The binder covers a surface of the enamine deaminase RidA formed by two helical stretches and the loops around them. It is a 71-residue minibinder. All complexes described here are models, and the binding outcomes are predicted from them, not measured.

Target sequence: MRRRRSQMPLERKEYPDIAPAGPTYSRAVKAGNMLFISGCTARGTPSQGKSMMEQLDVTLGRLVGVAAAEGAGPGNFAKLTCFVTSIADYQLDSQEQRALFAKHFQEQYPANSLIEISALAEPGLDVEIEAIVILD

Starting binder: MKKITVKSLKELKKELADILEAAENGELSDFEKKEPIMIVYQDDKGNVKAVGQAWEDKDGNYQASLFNFER

Predicted starting complex, target first:
Amino acid sequence: MRRRRSQMPLERKEYPDIAPAGPTYSRAVKAGNMLFISGCTARGTPSQGKSMMEQLDVTLGRLVGVAAAEGAGPGNFAKLTCFVTSIADYQLDSQEQRALFAKHFQEQYPANSLIEISALAEPGLDVEIEAIVILD
Amino acid sequence: MKKITVKSLKELKKELADILEAAENGELSDFEKKEPIMIVYQDDKGNVKAVGQAWEDKDGNYQASLFNFER
Repeated sequence: MRRRRSQMPLERKEYPDIAPAGPTYSRAVKAGNMLFISGCTARGTPSQGKSMMEQLDVTLGRLVGVAAAEGAGPGNFAKLTCFVTSIADYQLDSQEQRALFAKHFQEQYPANSLIEISALAEPGLDVEIEAIVILD
Repeated sequence: MKKITVKSLKELKKELADILEAAENGELSDFEKKEPIMIVYQDDKGNVKAVGQAWEDKDGNYQASLFNFER
């Protein structure tokens, strides 16, 4: 009688025009109404090696673009985890940082963690952000 | 949220400009101003090439932005 399954199938997604993934992870994994987006950076863009705020802009744009490809908007972001190579540099430009978050999320802010790390995967990367999105 | 899908960057820019003009001319109702808009340029294969956004900020000012993934 019951048709409900106990197992939720995973859908592994790639978005090469937005944010190419590396060989050992998916750009995003969809599980029911949840979309898990692997950490995005400025890798392979002109912003790699530029200021932290330029990298933040690209990184947030990539996350929003991946969500848009799944029909979700900025208000569907539940959680971010932000990895930066310098919290001091990140906070020095706090007005621009706030403007970028307002711009990309239409002031509908996700839950967030900010964490300082010693390095990211390639030279010149200073920002990496992963996300969880709730799909309608 | 209102989602609009278009087939070119030119169309995306036109949709944003039209929405901004409507907001400036008082042609958006209170409900329409409160509903954020996302305009997605998707090609014929479904690849997202750009995202435009329009929304009313906390100060009541209407805002728009565009992020282009081409190139």

## Variant 1: Q53A/F67N

Binder Gln53, on strand 3, hydrogen-bonds to target Gln106 and the His104 backbone. Binder Phe67, on strand 4, lies against target Asp57, Val58, Gly61 and His104. Following Q53A/F67N, the binder is predicted to bind far less tightly than the starting design. No reliable complex emerges. Losing either the hydrogen bonds or the aromatic ring could be responsible.

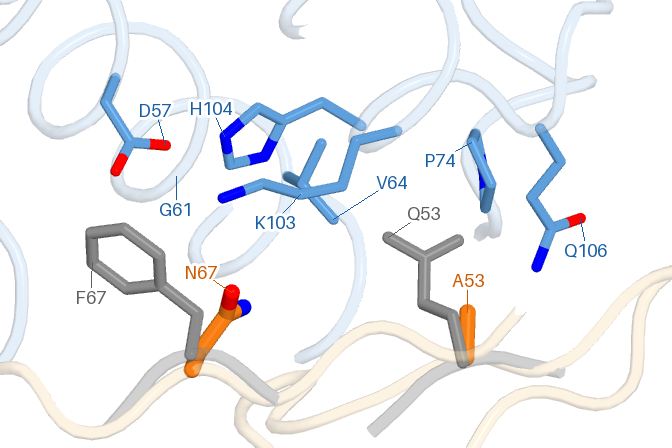
Q53A/F67N laid onto the earlier pose, with old side chains gray, new ones orange and target residues, including Asp57, Gly61, His104 and Gln106, blue. In every panel, a dashed line is a polar contact in that particular model; only those that persist from model to model count as bonds in the text.

## Variant 2: N47E/F67N

The same Phe67 mutation accompanies one at binder Asn47, a loop residue that grazes target Asp17. The predicted result is a large loss relative to the starting design. Again the binder has no dependable placement. The shared mutation suggests that small, polar asparagine cannot replace the ring, although glutamate near Asp17 may also cost something.

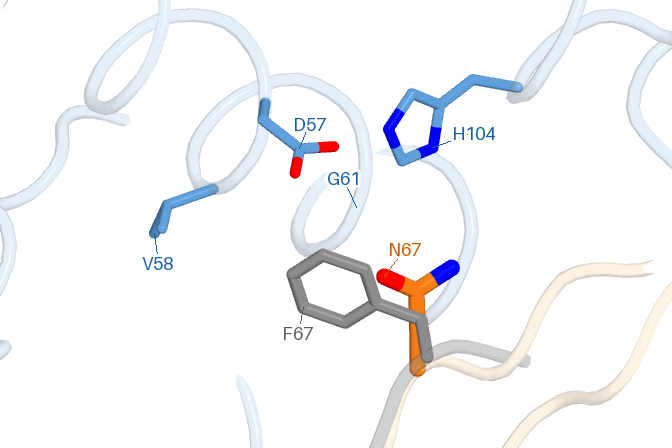
F67N beside target Asp57, Val58, Gly61 and His104.

## Variant 3: F69W

Binder Phe69, in the terminal loop, rests on target Ile18, Gly61, Arg62 and Gly65. Predicted binding after F69W is far worse than that of the starting design. The model gives no trustworthy pose. Glycines leave a helix surface open to a flat ring, but the larger indole probably does not fit here.

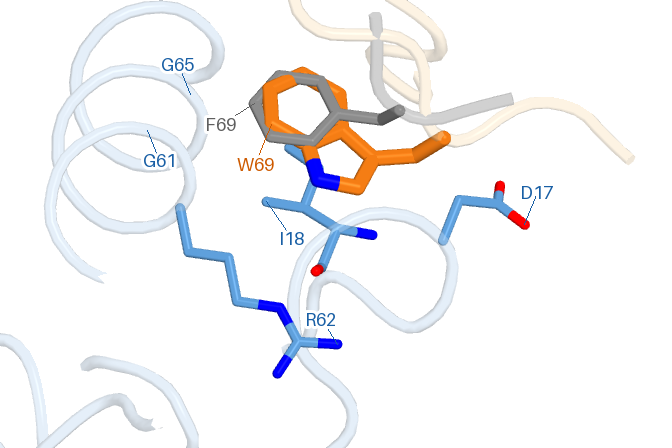
F69W beside target Ile18, Gly61, Arg62 and Gly65.

## Variant 4: M38F/R71Y

Binder Met38, on strand 2, touches target Ala68 and Gly73, while the terminal Arg71 has no steady partner. Following M38F/R71Y, the binder is expected to bind more tightly, and both mutations are carried forward. Phe38 keeps the methionine's contacts and adds target Val64 and Pro74, and Tyr71 reaches target Thr45 and Pro46. Binder Val40 and Val48 gain target Ala68, while Phe69 loses Arg62. Broader nonpolar contact plausibly explains the gain, but neither mutation is tested alone.

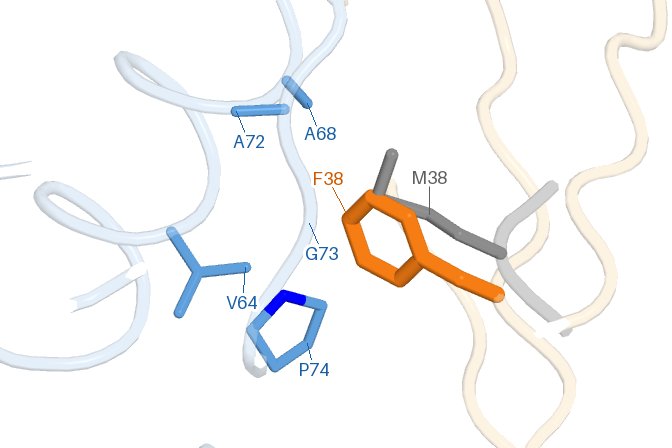
M38F beside target Val64, Ala68, Gly73 and Pro74.

## Variant 5: F67M

Methionine replaces the binder ring that spans target Asp57, Val58, Gly61 and His104. The computed result is a loss in binding relative to the best design so far. Met67 retains Asp57 and Gly61 but no longer reaches Val58 or His104. Hydrophobicity alone seems insufficient without the ring's breadth.

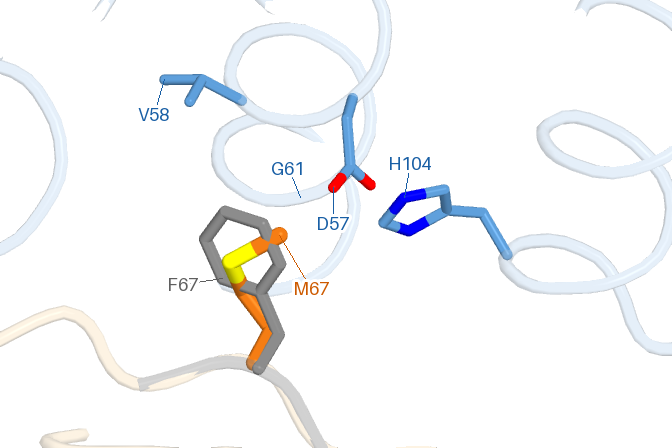
F67M beside target Asp57, Val58, Gly61 and His104.

## Variant 6: F38Y/F67L

Binder Phe38 covers target Val64, Ala68, Gly73 and Pro74, and Phe67 bridges the two target helices. Predicted binding after F38Y/F67L is far worse than that of the best design so far. No convincing complex forms. Leucine may cover too little, as methionine does, or the tyrosine hydroxyl may be unwelcome on a nonpolar patch.

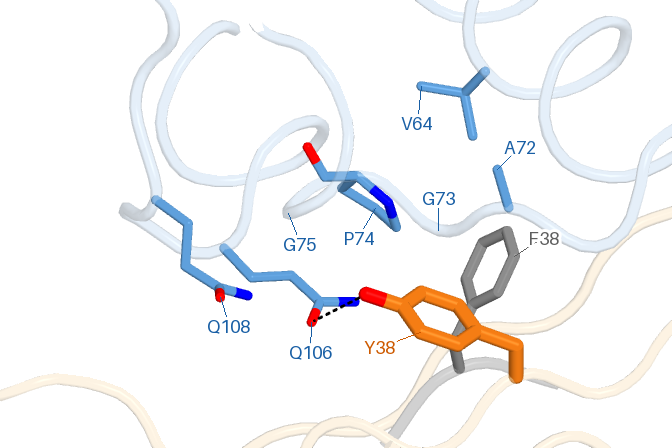
F38Y beside target Val64, Gly73, Pro74 and Gln106.

## Variant 7: W55Y/D57H

On binder strand 3, Trp55 leans on target Lys103 and Gln106, and the binder's Asp57 just brushes target Glu107. Following W55Y/D57H, the binder is predicted to bind much less tightly. Its placement becomes uncertain. A smaller ring may shield those long target side chains less well, although the histidine could also contribute.

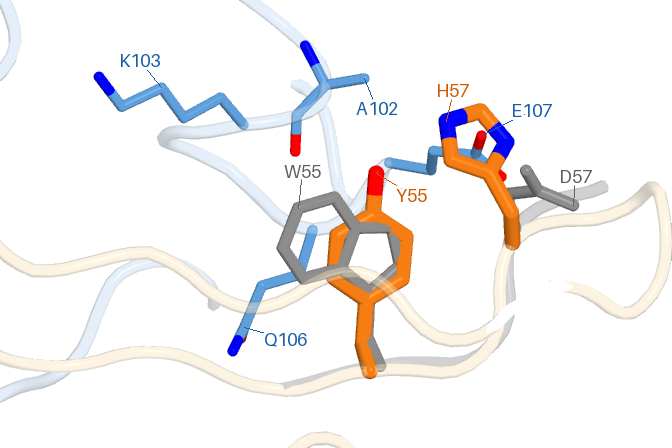
W55Y/D57H beside target Ala102, Lys103, Gln106 and Glu107.

## Variant 8: M1F/A54S

Binder Met1 touches target Gly73, and Ala54, on strand 3, has only a glancing contact with target Gln106. The modelled result is a loss in binding relative to the best design so far. Phe1 adds target Gly75, Ser54 stays marginal, and binder Trp55 gains target Glu107. These contacts do not explain the decline.

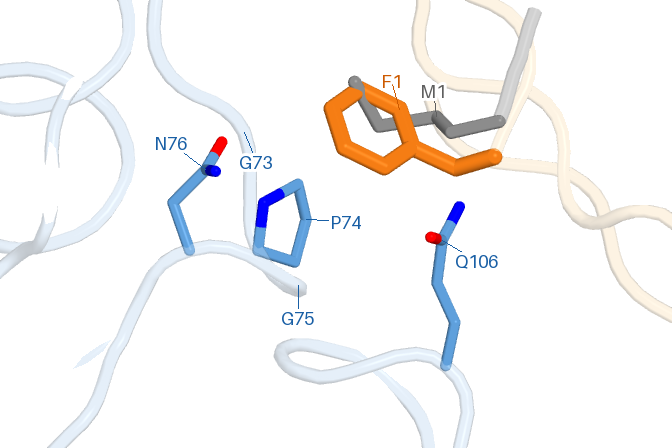
M1F beside target Gly73, Pro74 and Gly75.

## Variant 9: Q53N

Binder Gln53 lies against target Gln106 and hydrogen-bonds to it and to the His104 backbone. Predicted binding after Q53N is better than that of the best design so far, and the mutation is kept. Asn53 preserves the Gln106 interactions and shifts its backbone partner to target Lys103. Binder Trp55 now touches and hydrogen-bonds to target Glu107, while Val48 loses target Ile18. The shorter amide probably lets strand 3 settle more favorably against this helix end.

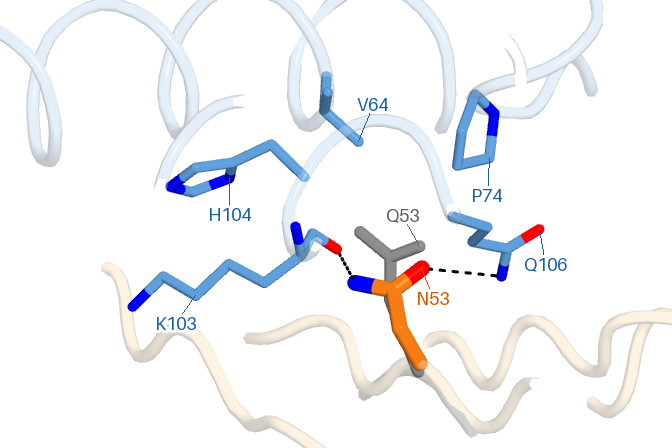
Q53N beside target Lys103, His104 and Gln106.

## Variant 10: N68D/F69Y

Binder Asn68, on strand 4, has no lasting target contact, and Phe69 sits on target Ile18, Gly61 and Gly65. Following N68D/F69Y, the binder is predicted to bind more tightly, and both mutations are retained. Tyr69 keeps the ring's contacts and adds hydrogen bonds to the backbone of Gly61 and Gly65. Asp68 still has no steady partner, so tyrosine is the likelier cause, though the pair is not separated.

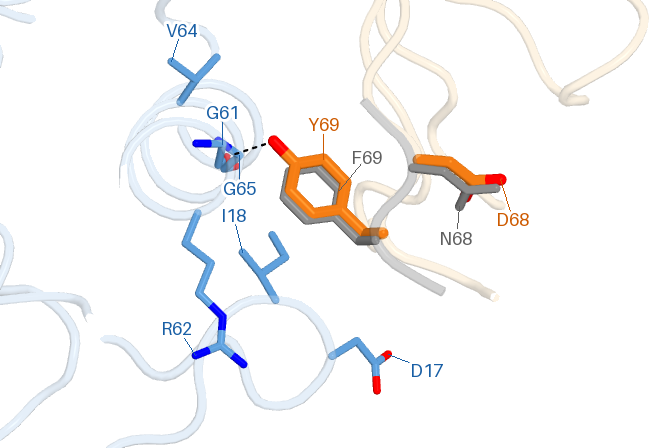
N68D/F69Y beside target Ile18, Gly61 and Gly65.

## Variant 11: W55F/Y69Q

Binder Trp55 covers target Lys103, Gln106 and Glu107, hydrogen-bonding to the last, while Tyr69 engages target Ile18, Gly61 and Gly65. The predicted result is a large loss relative to the best design so far. The model finds no reliable arrangement. Phenylalanine lacks the indole's hydrogen-bond donor and glutamine lacks a ring, and either deficit could matter.

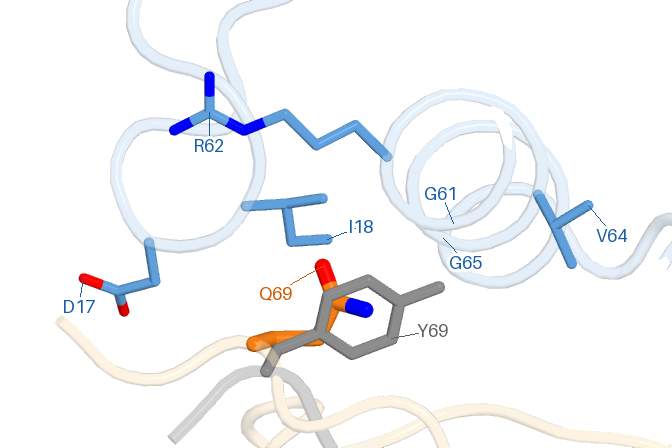
Y69Q beside target Ile18, Gly61 and Gly65.

## Variant 12: V51A/K58E

Binder Val51, on strand 3, skims target Val64 and Ala68, and the loop residue Lys58 hydrogen-bonds through its backbone to target Glu107. Computed binding after V51A/K58E is worse than that of the best design so far. Ala51 loses steady contact, and Glu58 keeps the backbone bond but brings a negative charge close to Glu107. Repulsion or lost packing may outweigh the new contacts of binder Pro36 with target Gln108 and Trp55 with target Ala102.

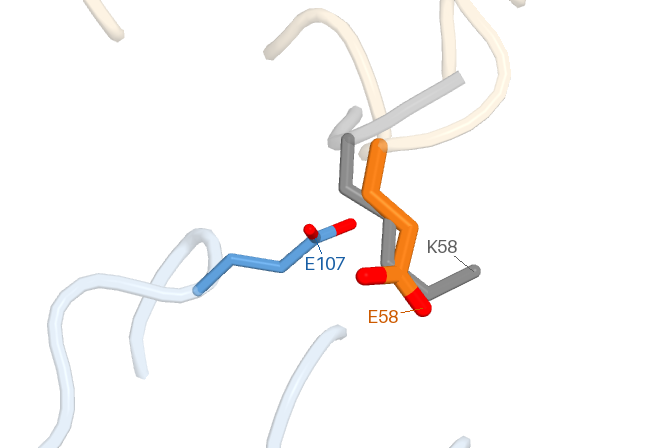
K58E beside target Glu107.

## Variant 13: D57G

The binder's Asp57 sits near the like charge of target Glu107. Following D57G, the binder is expected to bind about as tightly as the best design so far, and the mutation is not adopted. Gly57 only grazes Glu107, while binder Trp55 gains target Ala102 and Lys58 settles against Glu107. The repulsion may be minor, or its relief may be offset by glycine's flexibility in a strand.

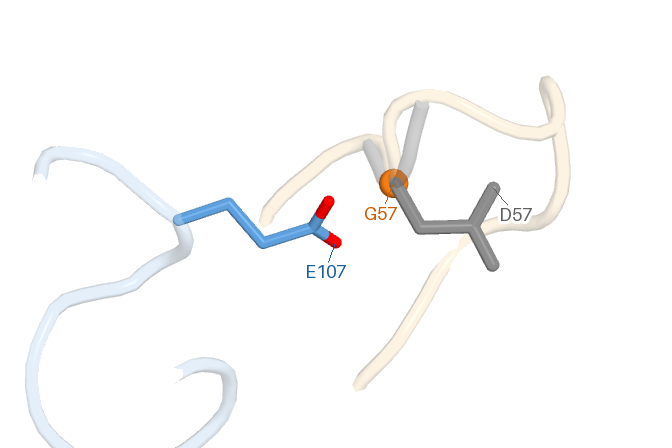
D57G beside target Glu107.

## Variant 14: N53W

Binder Asn53 hydrogen-bonds to target Gln106 and the Lys103 backbone. The predicted result of N53W is a large loss in binding relative to the best design so far. Trp53 touches target Lys103, His104 and Gln106 but makes neither bond. Binder Ile37 also loses its backbone bond to Gln106, and Trp55 loses Glu107. The bulky ring appears to disrupt a polar network that packing cannot replace.

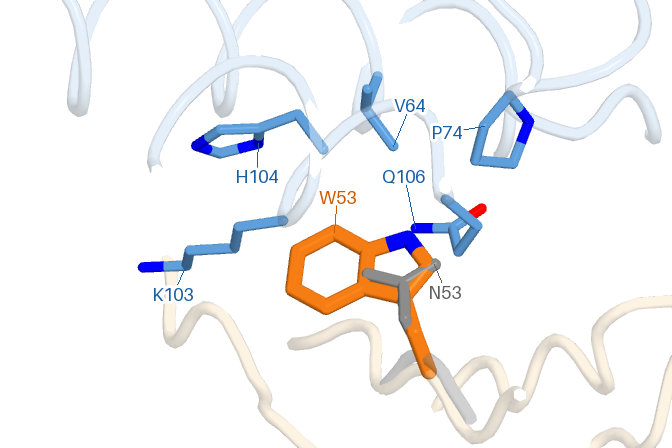
N53W beside target Lys103, His104 and Gln106.

## Variant 15: Y69M

Binder Tyr69 touches target Ile18 and both lies on and hydrogen-bonds to Gly61 and Gly65. Predicted binding after Y69M is worse than that of the best design so far. Met69 still meets the glycines but gives up Ile18 and the hydrogen bonds, suggesting that tyrosine's shape, its hydroxyl or both are useful.

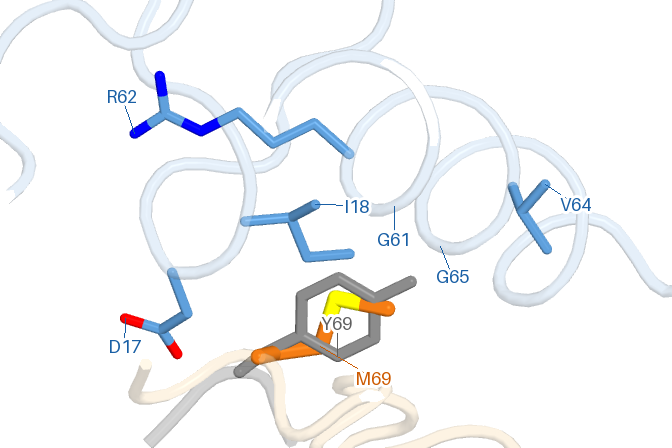
Y69M beside target Ile18, Gly61 and Gly65.

## Variant 16: K3T/Y69T

Binder Lys3, on strand 1, lightly touches target Ala68 and Gly71, and Tyr69 spans target Ile18 and the helix glycines. Following K3T/Y69T, the binder is predicted to bind far less tightly. No credible pose results. Threonine is probably too short to stand in for Tyr69, although a contribution from K3T cannot be excluded.

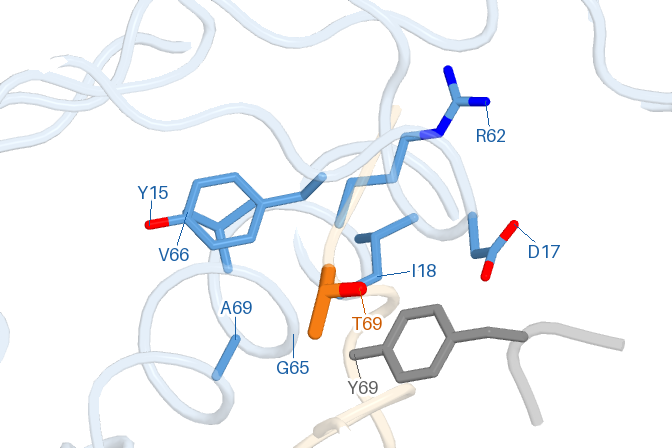
Y69T laid onto the earlier pose, beside target Ile18, Arg62, Gly65 and Ala69.

## Variant 17: V40P/Y69F

Binder Val40, on strand 2, rests on target Ala68, and Tyr69 hydrogen-bonds to the backbone of target Gly61 and Gly65. The computed result is a large loss in binding relative to the best design so far. Neither new residue keeps steady target contact. Phenylalanine occupies this site in earlier designs, so the stronger suspect is proline, which lacks the backbone NH used in strand pairing.

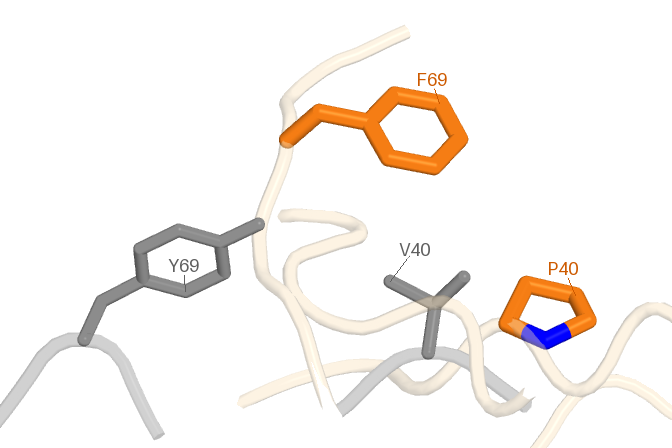
V40P/Y69F, with the old binder laid onto the new pose and no target residue near enough to draw.

## Variant 18: N47K

Binder Asn47 makes only a fleeting contact with target Asp17. Predicted binding after N47K is far worse than that of the best design so far. The binder has no well-defined position. The contacts do not explain this, since lysine might be expected to suit a nearby aspartate.

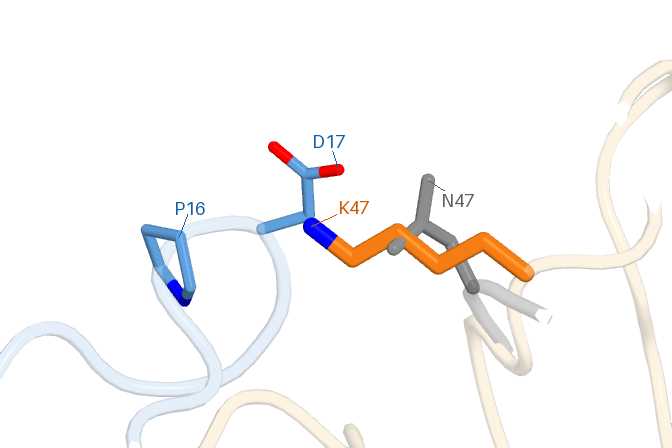
N47K laid onto the earlier pose, beside target Pro16 and Asp17.

## The final design

The best design overall is variant 10, which carries M38F/Q53N/N68D/F69Y/R71Y. Its interface is modelled with confidence, and it is predicted to bind far better than the starting design.

Final binder: MKKITVKSLKELKKELADILEAAENGELSDFEKKEPIFIVYQDDKGNVKAVGNAWEDKDGNYQASLFDYEY

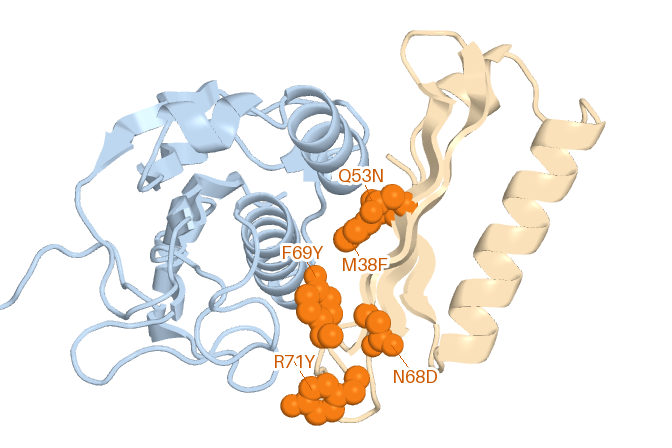
The final complex, with the target pale blue, the binder pale orange and side chains that differ from the start as orange spheres.

## What the target asks of a binder

The predictions favor flat aromatic side chains along the target helix bearing Gly61 and Gly65. Binder position 67 suits phenylalanine, which also reaches target His104. Position 69 suits tyrosine, which adds hydrogen bonds to the target backbone, while tryptophan appears too large. The best design covers the nonpolar patch around target Val64, Ala68 and Pro74 with Phe38, supported by Val40 and Val48.

Around target Lys103, Gln106 and Glu107, the predictions favor precise polar contacts: a short amide at binder position 53, and preserved backbone bonds from Ile37 and Lys58. Tryptophan at 55 also appears preferred, although its replacements are tested only alongside other mutations.

The models argue against nonaromatic residues at binder positions 67 and 69, bulk at 53 and substitution of Asn47. With less certainty, they also disfavor proline in strand 2 and added negative charge beside target Glu107.